Binding an acidic surface on a DUF2750 protein

The site on this target, a DUF2750 domain-containing protein from Gammaproteobacteria, poses a mixed chemical problem. It presents a glutamate-bearing strand, a short helix where leucines sit beside acidic side chains, and a glycine-rich loop carrying a lysine. A binder must cover the nonpolar patches while compensating the charges and backbone groups that it takes out of water.

Target sequence: MSSGSQIDKFYKEVIEKQVLWFGEFPDGTTLEFEVSDNKVSFPVWSSKSRILRLKKLAPELLSEIKPRGMVWSDFKEHMIPILHEKGRLVNLNLSGKGLTGFDLPLSSLVNNLEAQLSVS

Starting minibinder, 68 residues: GLERVERVLRLRYGGFRYRVRLEFIRAVDDPRVVWEARLLELVGDAPPAERRAFAARVRRFLDRRARR

Co-folded model of the target and the binder:
């Protein structure tokens, strides 16, 4: 298991490119999954190609999603408040092998990105 | 050994909303090896025919994932 490697890769790529990606359906809603009772996770990817690979792996489920990218400053201003109000967790770089990944608090994503961006 | 994992997805397809509960029975030492994959529950706002068609679509995905 290389979950630490996937998390490290997520942050490395986002810090380098400063863009987060998520999946959007035609009606403007986003791909989400439930983690536990009353908890929902919002998957976010560090690249467009990661979403496209997942879409190819599970076309029966995901044929209608489109990747949407947001620079971090826009994501922080517009998406983070929405996710916070809804009480969402985040999942970083969800892979298609069982549609699993590492779920973490929204604040962990924000704090980690802000800390790493301020050092560079 | 084997472990049981559930995934619940909120999906959209054909203009309808679905909530899909999947079950995977997979190898503990290599989660890429899936022994069984089943559709436990599918609910949505689609008419019954569309729900049945989407469920069949989901089952085709699951059949490709299961080890045979």
């Amino acid at each position: 298991m290389s979950s630490g490697s996937q998390i490290d890769k997520f942050y490395k790529e986002v810090i380098e490119k400063q863009v987060l990606w998520f999946g959007e359906f035609p009606d403007g809603t986003t791909l989400e999954f439930e983690v536990s009772d009353n908890k929902v996770s919002f998957p976010v990817w560090s690249s467009k190609s990661r979403i496209l690979r997942l879409k190819k792996l599970a076309p029966e489920l995901l044929s209608e999603i489109k990747p949407r990218g947001m620079v971090w400053s826009d994501f922080k201003e517009h998406m983070i408040p929405i996710l916070h109000e809804k009480g969402r967790l985040v999942n970083l770089n969800l892979s298609g092998k069982g549609l699993t990944g590492f779920d973490l608090p929204l604040s962990s994503l924000v704090n980690n990105l802000e800390a790493q961006l301020s050092v560079s | 050994g084997l472990e049981r994992v559930e995934r619940v997805l909120r999906l959209r397809y054909g203009g309808f909303r679905y909530r899909v509960r999947l079950e995977f029975i997979r190898a503990v030492d290599d989660p890429r090896v899936v022994w069984e994959a089943r559709l436990l529950e599918l609910v949505g706002d689609a008419p019954p025919a569309e729900r049945r068609a989407f469920a069949a679509r989901v089952r085709r995905f699951l059949d490709r994932r299961a080890r045979r």

In the starting design, the binder's first strand pairs with the backbone of target Glu32 and Glu34, its second strand reaches target Gly98, and its helix lies against the target helix around Glu60 and Leu61. All structures and changes in binding are predicted, not measured. Each variant is made from the working design, meaning the best so far, and is compared with it.

1. Consider F61W+R65I. Relative to the starting design, predicted affinity is essentially neither raised nor lowered. On the binder helix, Trp61 covers target Ala58, Glu60 and Leu61 as Phe61 does, and adds a hydrogen bond to the target Leu57 backbone, while binder Arg64 loses its own bond there. Binder Ile65 still rests on target Lys97, hydrogen-bonding through its own backbone where arginine bonds to the lysine's. These exchanges may roughly cancel, and neither mutation is kept.

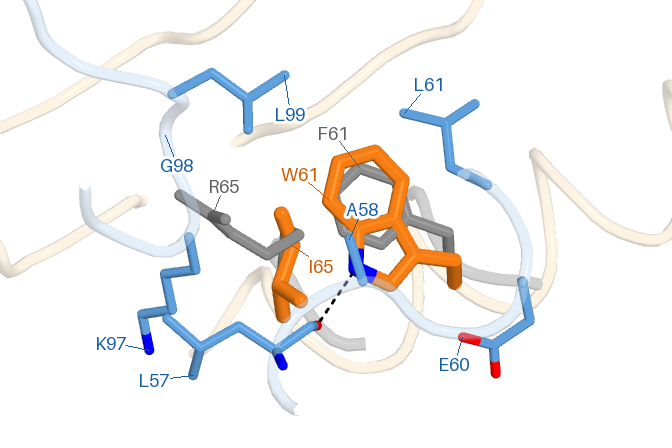
F61W+R65I near target Leu57, Glu60, Leu61 and Lys97, with old side chains in gray, new ones in orange and target residues in blue. Here and below, any dashes link polar atoms that lie close in one sampled model; only those that persist from model to model count as bonds in the text.

2. In the F24S variant, the modelled bond with the target is about as strong as in the working design. Serine on the binder's second strand gives up the ring's contact with target Gly98. New polar contacts elsewhere, including a salt bridge from binder Arg7 to target Asp103, may compensate. Phe24 stays.

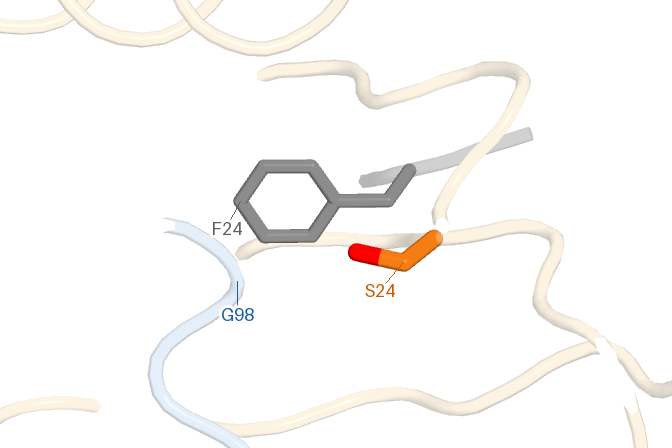
F24S beside target Gly98.

3. Binding-wise, the L22A+R64N variant is predicted to be severely impaired. On the binder helix, Asn64 replaces a salt bridge to target Glu60 with a hydrogen bond and no longer reaches the target Leu57 backbone. Binder Leu22, on the second strand, only grazes target Leu61 and Leu99, so any cost of alanine may lie in the binder's own packing. The two effects cannot be separated, and both mutations are dropped.

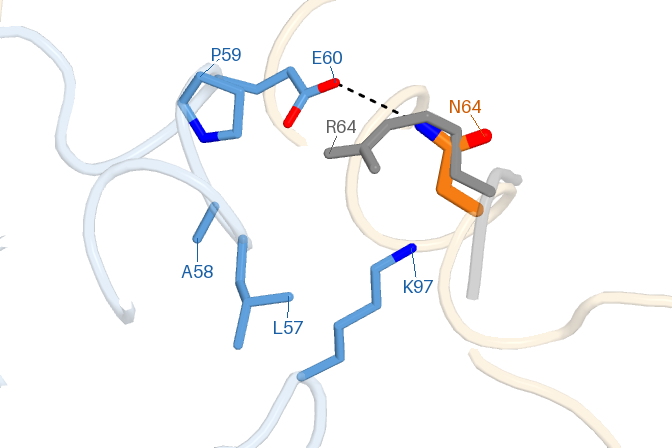
R64N with target Leu57, Pro59 and Glu60.

4. Computed binding by the V8N+G14N variant trails that of the working design. Asn8, on the binder's first strand, keeps valine's backbone pairing and packing with target Glu34, and Asn14 in the following loop keeps the backbone hydrogen bond to target Glu64. The contacts do not explain the loss, though the loop may need glycine's conformational freedom. The pair is set aside.

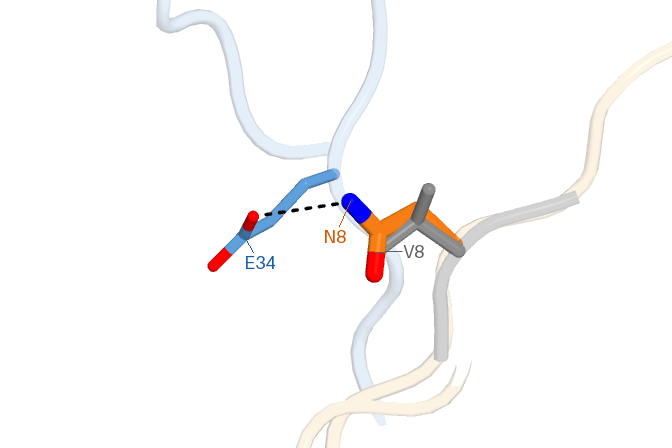
V8N beside target Glu34.

5. Consider L11R+L22V. Expected affinity is sharply lowered, and the complex can no longer be modelled reliably. In the working design, Leu11 on the binder's first strand nestles against target Phe25 and Leu61, a nonpolar patch probably ill suited to a charged side chain. Binder Leu22 is also shortened, as in variant 3, so arginine cannot take the blame alone. Both leucines stay.

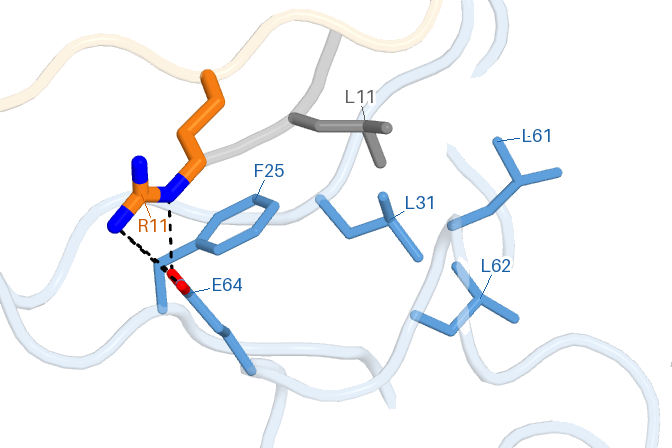
L11R among target Phe25, Leu31, Leu61 and Leu62.

6. In the V8R variant, the predicted bond with the target is about as strong as before. Binder Arg8 preserves the strand pairing with target Glu34 and adds a salt bridge to target Asp37, while binder Arg10 loses its packing against target Glu32 and Val40. The new ion pair may merely offset that loss, or be too solvated to count. Val8 is retained.

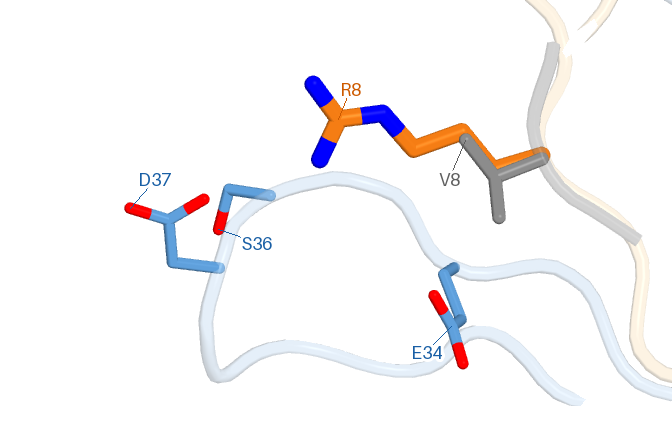
V8R with target Glu34, Ser36 and Asp37.

7. In modelled binding, the F54H variant is impaired. Phe54 on the binder helix hardly meets target Glu60, whereas histidine hydrogen-bonds to its backbone. However, binder Arg57 loses its bond to the target Pro59 backbone, and binder Tyr13 comes off target Glu64. The smaller, more polar ring may unsettle the surrounding packing by more than its new bond repays. It is not kept.

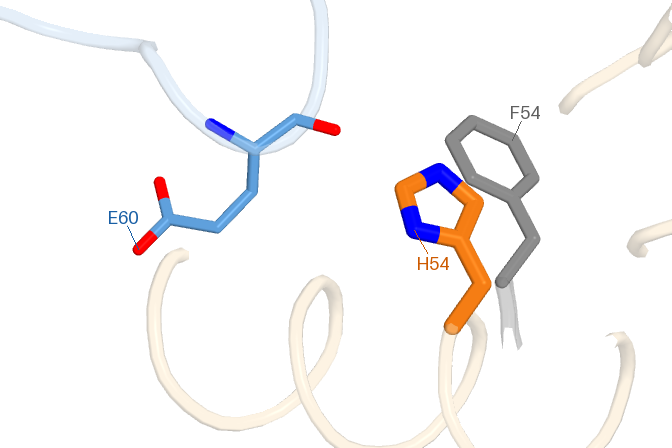
F54H beside target Glu60.

8. Predicted binding by the R26Y+R57M variant falls behind that of the working design. On the binder helix, Met57 still lies against target Glu60 but cannot donate arginine's hydrogen bonds to target Ser63 and the backbone of Pro59 and Glu60. Position 26, on the binder's second strand, only brushes target Thr100 with either side chain. R57M is therefore the likelier cause, though it is not isolated. Neither mutation goes forward.

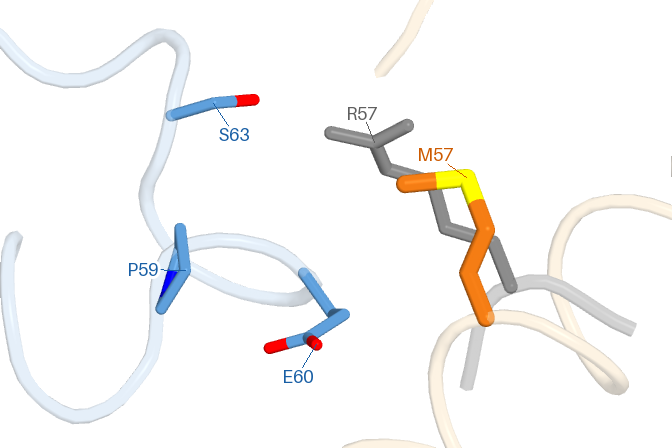
R57M with target Pro59, Glu60 and Ser63.

9. Consider L11V+Y13A. Relative to the working design, computed affinity is lowered. On the binder's first strand, Val11 reaches target Phe25 but no longer Leu61, and Ala13 retains little of tyrosine's contact with target Glu64. Binder Arg57 and Arg64 also lose hydrogen bonds to the target backbone, suggesting that trimming the strand loosens the helix as well. Both mutations are discarded.

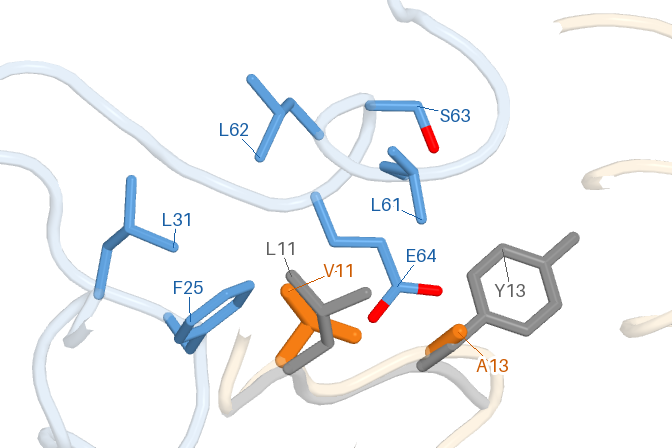
L11V+Y13A near target Phe25, Leu61 and Glu64.

10. In the Y13P+F61W variant, the bond with the target is predicted to be far weaker, and no dependable bound arrangement emerges. Binder Trp61 is tolerated in variant 1, so suspicion falls on Pro13. Proline removes the ring that lies against target Glu64, lacks a backbone NH and may distort the end of the binder's pairing strand. The working design stands.

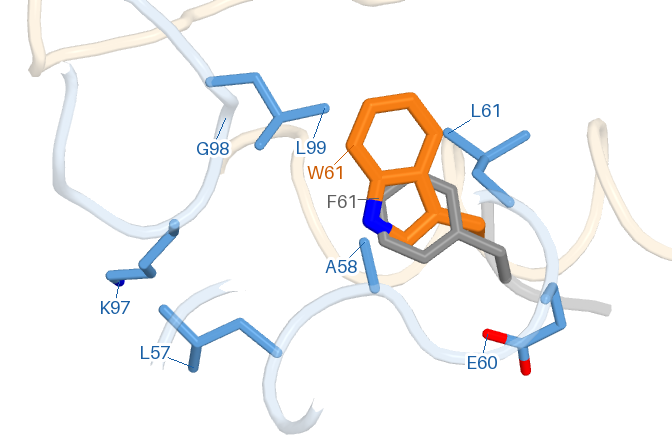
F61W near target Leu57, Ala58, Glu60 and Leu61.

11. Binding-wise, the R7K+R32D variant is predicted to be improved. In a binder loop, Arg32 only skims target Lys97, whereas Asp32 settles against target Gly96 and hydrogen-bonds to the Lys97 backbone. A short carboxylate plausibly suits backbone NH groups and a nearby lysine better than another positive charge does. On the binder's first strand, Lys7 keeps the bond to the target Leu99 backbone but leaves target Phe33, while binder Phe61 gains contact with Leu99. Credit belongs to the pair, and both enter the working design.

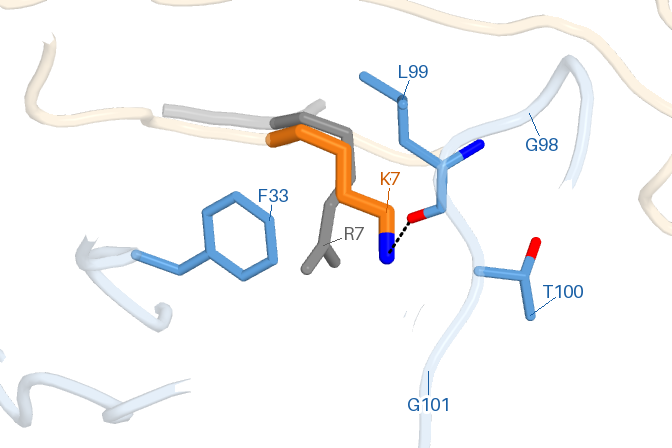
R7K with target Phe33, Gly98, Leu99 and Thr100.

12. Modelled binding by the R57D variant trails far behind that of the new working design. Binder Asp57 still touches target Glu60, but the hydrogen bonds to target Ser63 and the Pro59 and Glu60 backbone are gone. Methionine also loses them in variant 8, and the larger penalty here probably reflects a negative charge placed beside a glutamate and backbone carbonyls. Arg57 stays.

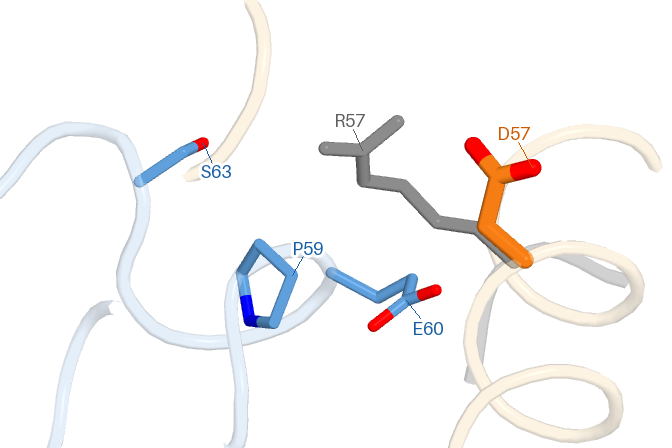
R57D with target Pro59, Glu60 and Ser63.

13. Consider V33D+V34I. Relative to the working design, predicted affinity is raised. In the binder loop, Ile34 leans on target Lys97, which the shorter valine scarcely reaches. Binder Asp32 also gains packing against that lysine and a hydrogen bond to the target Gly98 backbone. Binder position 33 has no lasting target contact before or after, so any contribution is presumably indirect, through loop shape or charge. Both mutations are carried forward.

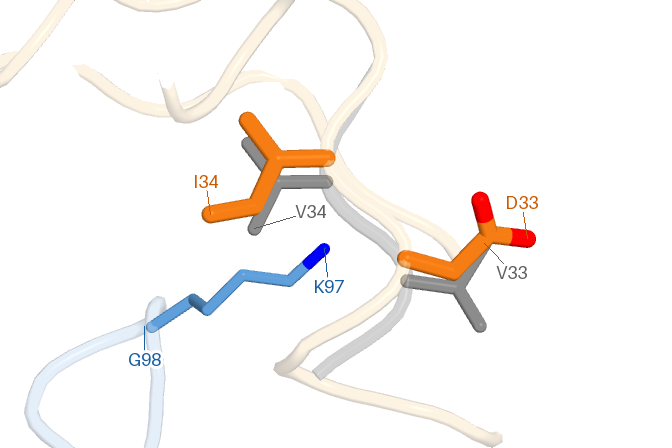
V33D+V34I near target Lys97 and Gly98.

14. In the R65I variant, the computed bond with the target is stronger than in the working design. Arg65, near the end of the binder helix, by now only rests against target Lys97. Isoleucine keeps that contact, adds a hydrogen bond through its own backbone and probably relieves repulsion between positive charges. The same mutation brings no net gain in variant 1, perhaps because Trp61 accompanies it, or because the arginine it replaces there still makes a hydrogen bond. Ile65 joins the working design.

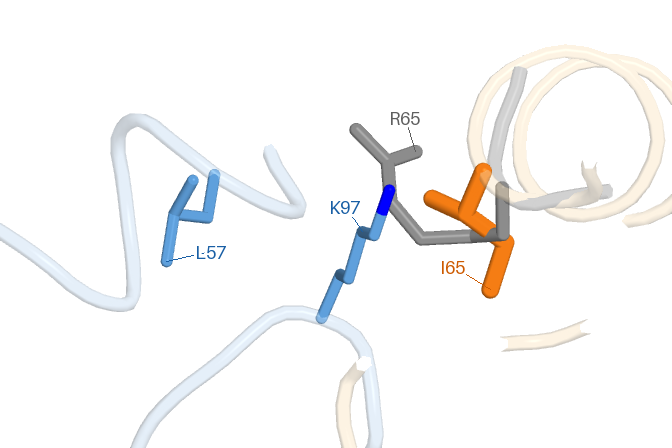
R65I with target Leu57 and Lys97.

15. In predicted binding, the F61I+I65F variant is impaired. On the binder helix, Ile61 holds target Ala58 and Glu60 but loses Leu61, and Phe65 touches target Lys97 without the backbone hydrogen bond. Binder Leu11 also parts from target Leu61, and binder Asp32 stops packing against Lys97. Swapping the ring and the branched chain preserves composition, so shape seems to matter beyond hydrophobicity. The swap is dropped.

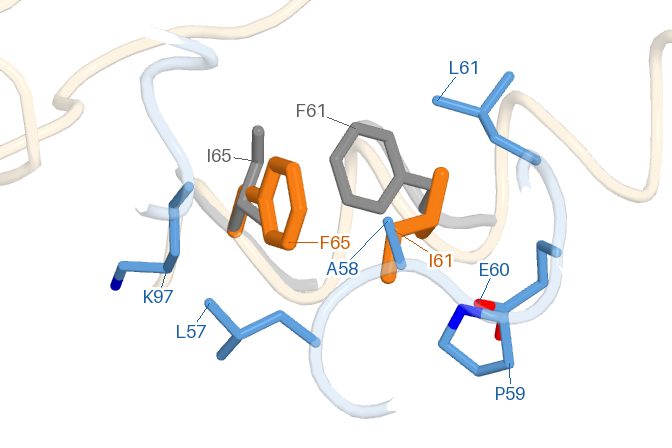
F61I+I65F near target Ala58, Glu60, Leu61 and Lys97.

16. Expected binding by the R12M+F61M variant falls far short of the working design's. On the binder's first strand, Met12 still lies against target Phe25 and Asp27 but loses the salt bridge to Asp27 and the hydrogen bond and packing with target Thr29. A new bridge from binder Arg17 to Asp27 does not rescue it. Binder Met61 keeps phenylalanine's packing partners, which points toward R12M, although the binder helix also loses hydrogen bonds to target Ser63 and Leu57. Neither mutation is kept.

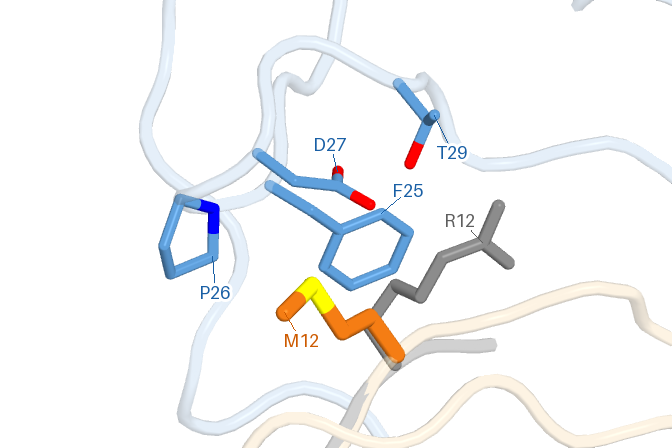
R12M with target Phe25, Asp27 and Thr29.

The best design overall is variant 14, which carries R7K+R32D+V33D+V34I+R65I. It is predicted to bind far better than the start, with a confidently modelled interface.

Final sequence: GLERVEKVLRLRYGGFRYRVRLEFIRAVDDPDDIWEARLLELVGDAPPAERRAFAARVRRFLDRIARR

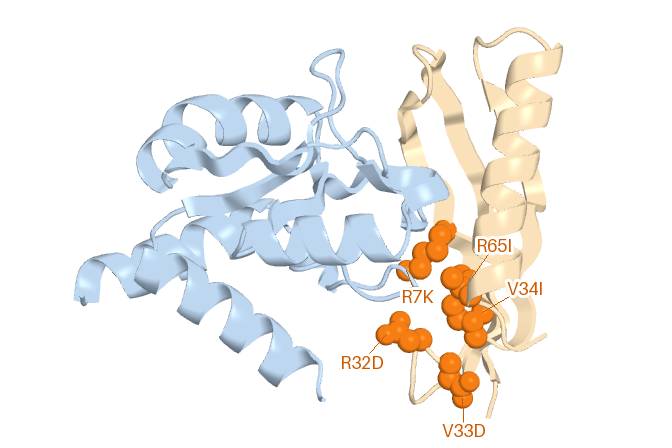
The final complex, with the target in pale blue, the binder in pale orange and side chains that differ from the start as orange spheres.

The predictions favor a binder whose first strand pairs with target Glu34 and Glu32 through the backbone of positions 8 and 10, with either valine or arginine at 8. Arginines face the target's acids: binder Arg10 and Arg19 at the strand glutamates, Arg12 at Asp27, and Arg57 and Arg64 around Glu60. Of these, only Arg57 is tested alone, and Arg10 and Arg19 are never varied. Binder Leu11 covers target Phe25 and Leu61, and an aromatic ring at binder position 61 shares Leu61. Around target Lys97 the charge preference appears to reverse, favoring the combination of binder Asp32 and Asp33 with Ile34 and Ile65.

The predictions disfavor aspartate at binder position 57 and histidine at 54. On the less certain evidence of paired mutations, they also argue against a charged or shorter residue at 11, neutral replacements for the arginines at 12, 57 or 64, proline or alanine at 13, and giving up Gly14 or Leu22. An added hydrogen bond or salt bridge does not by itself ensure better predicted binding, particularly when existing contacts are lost in exchange.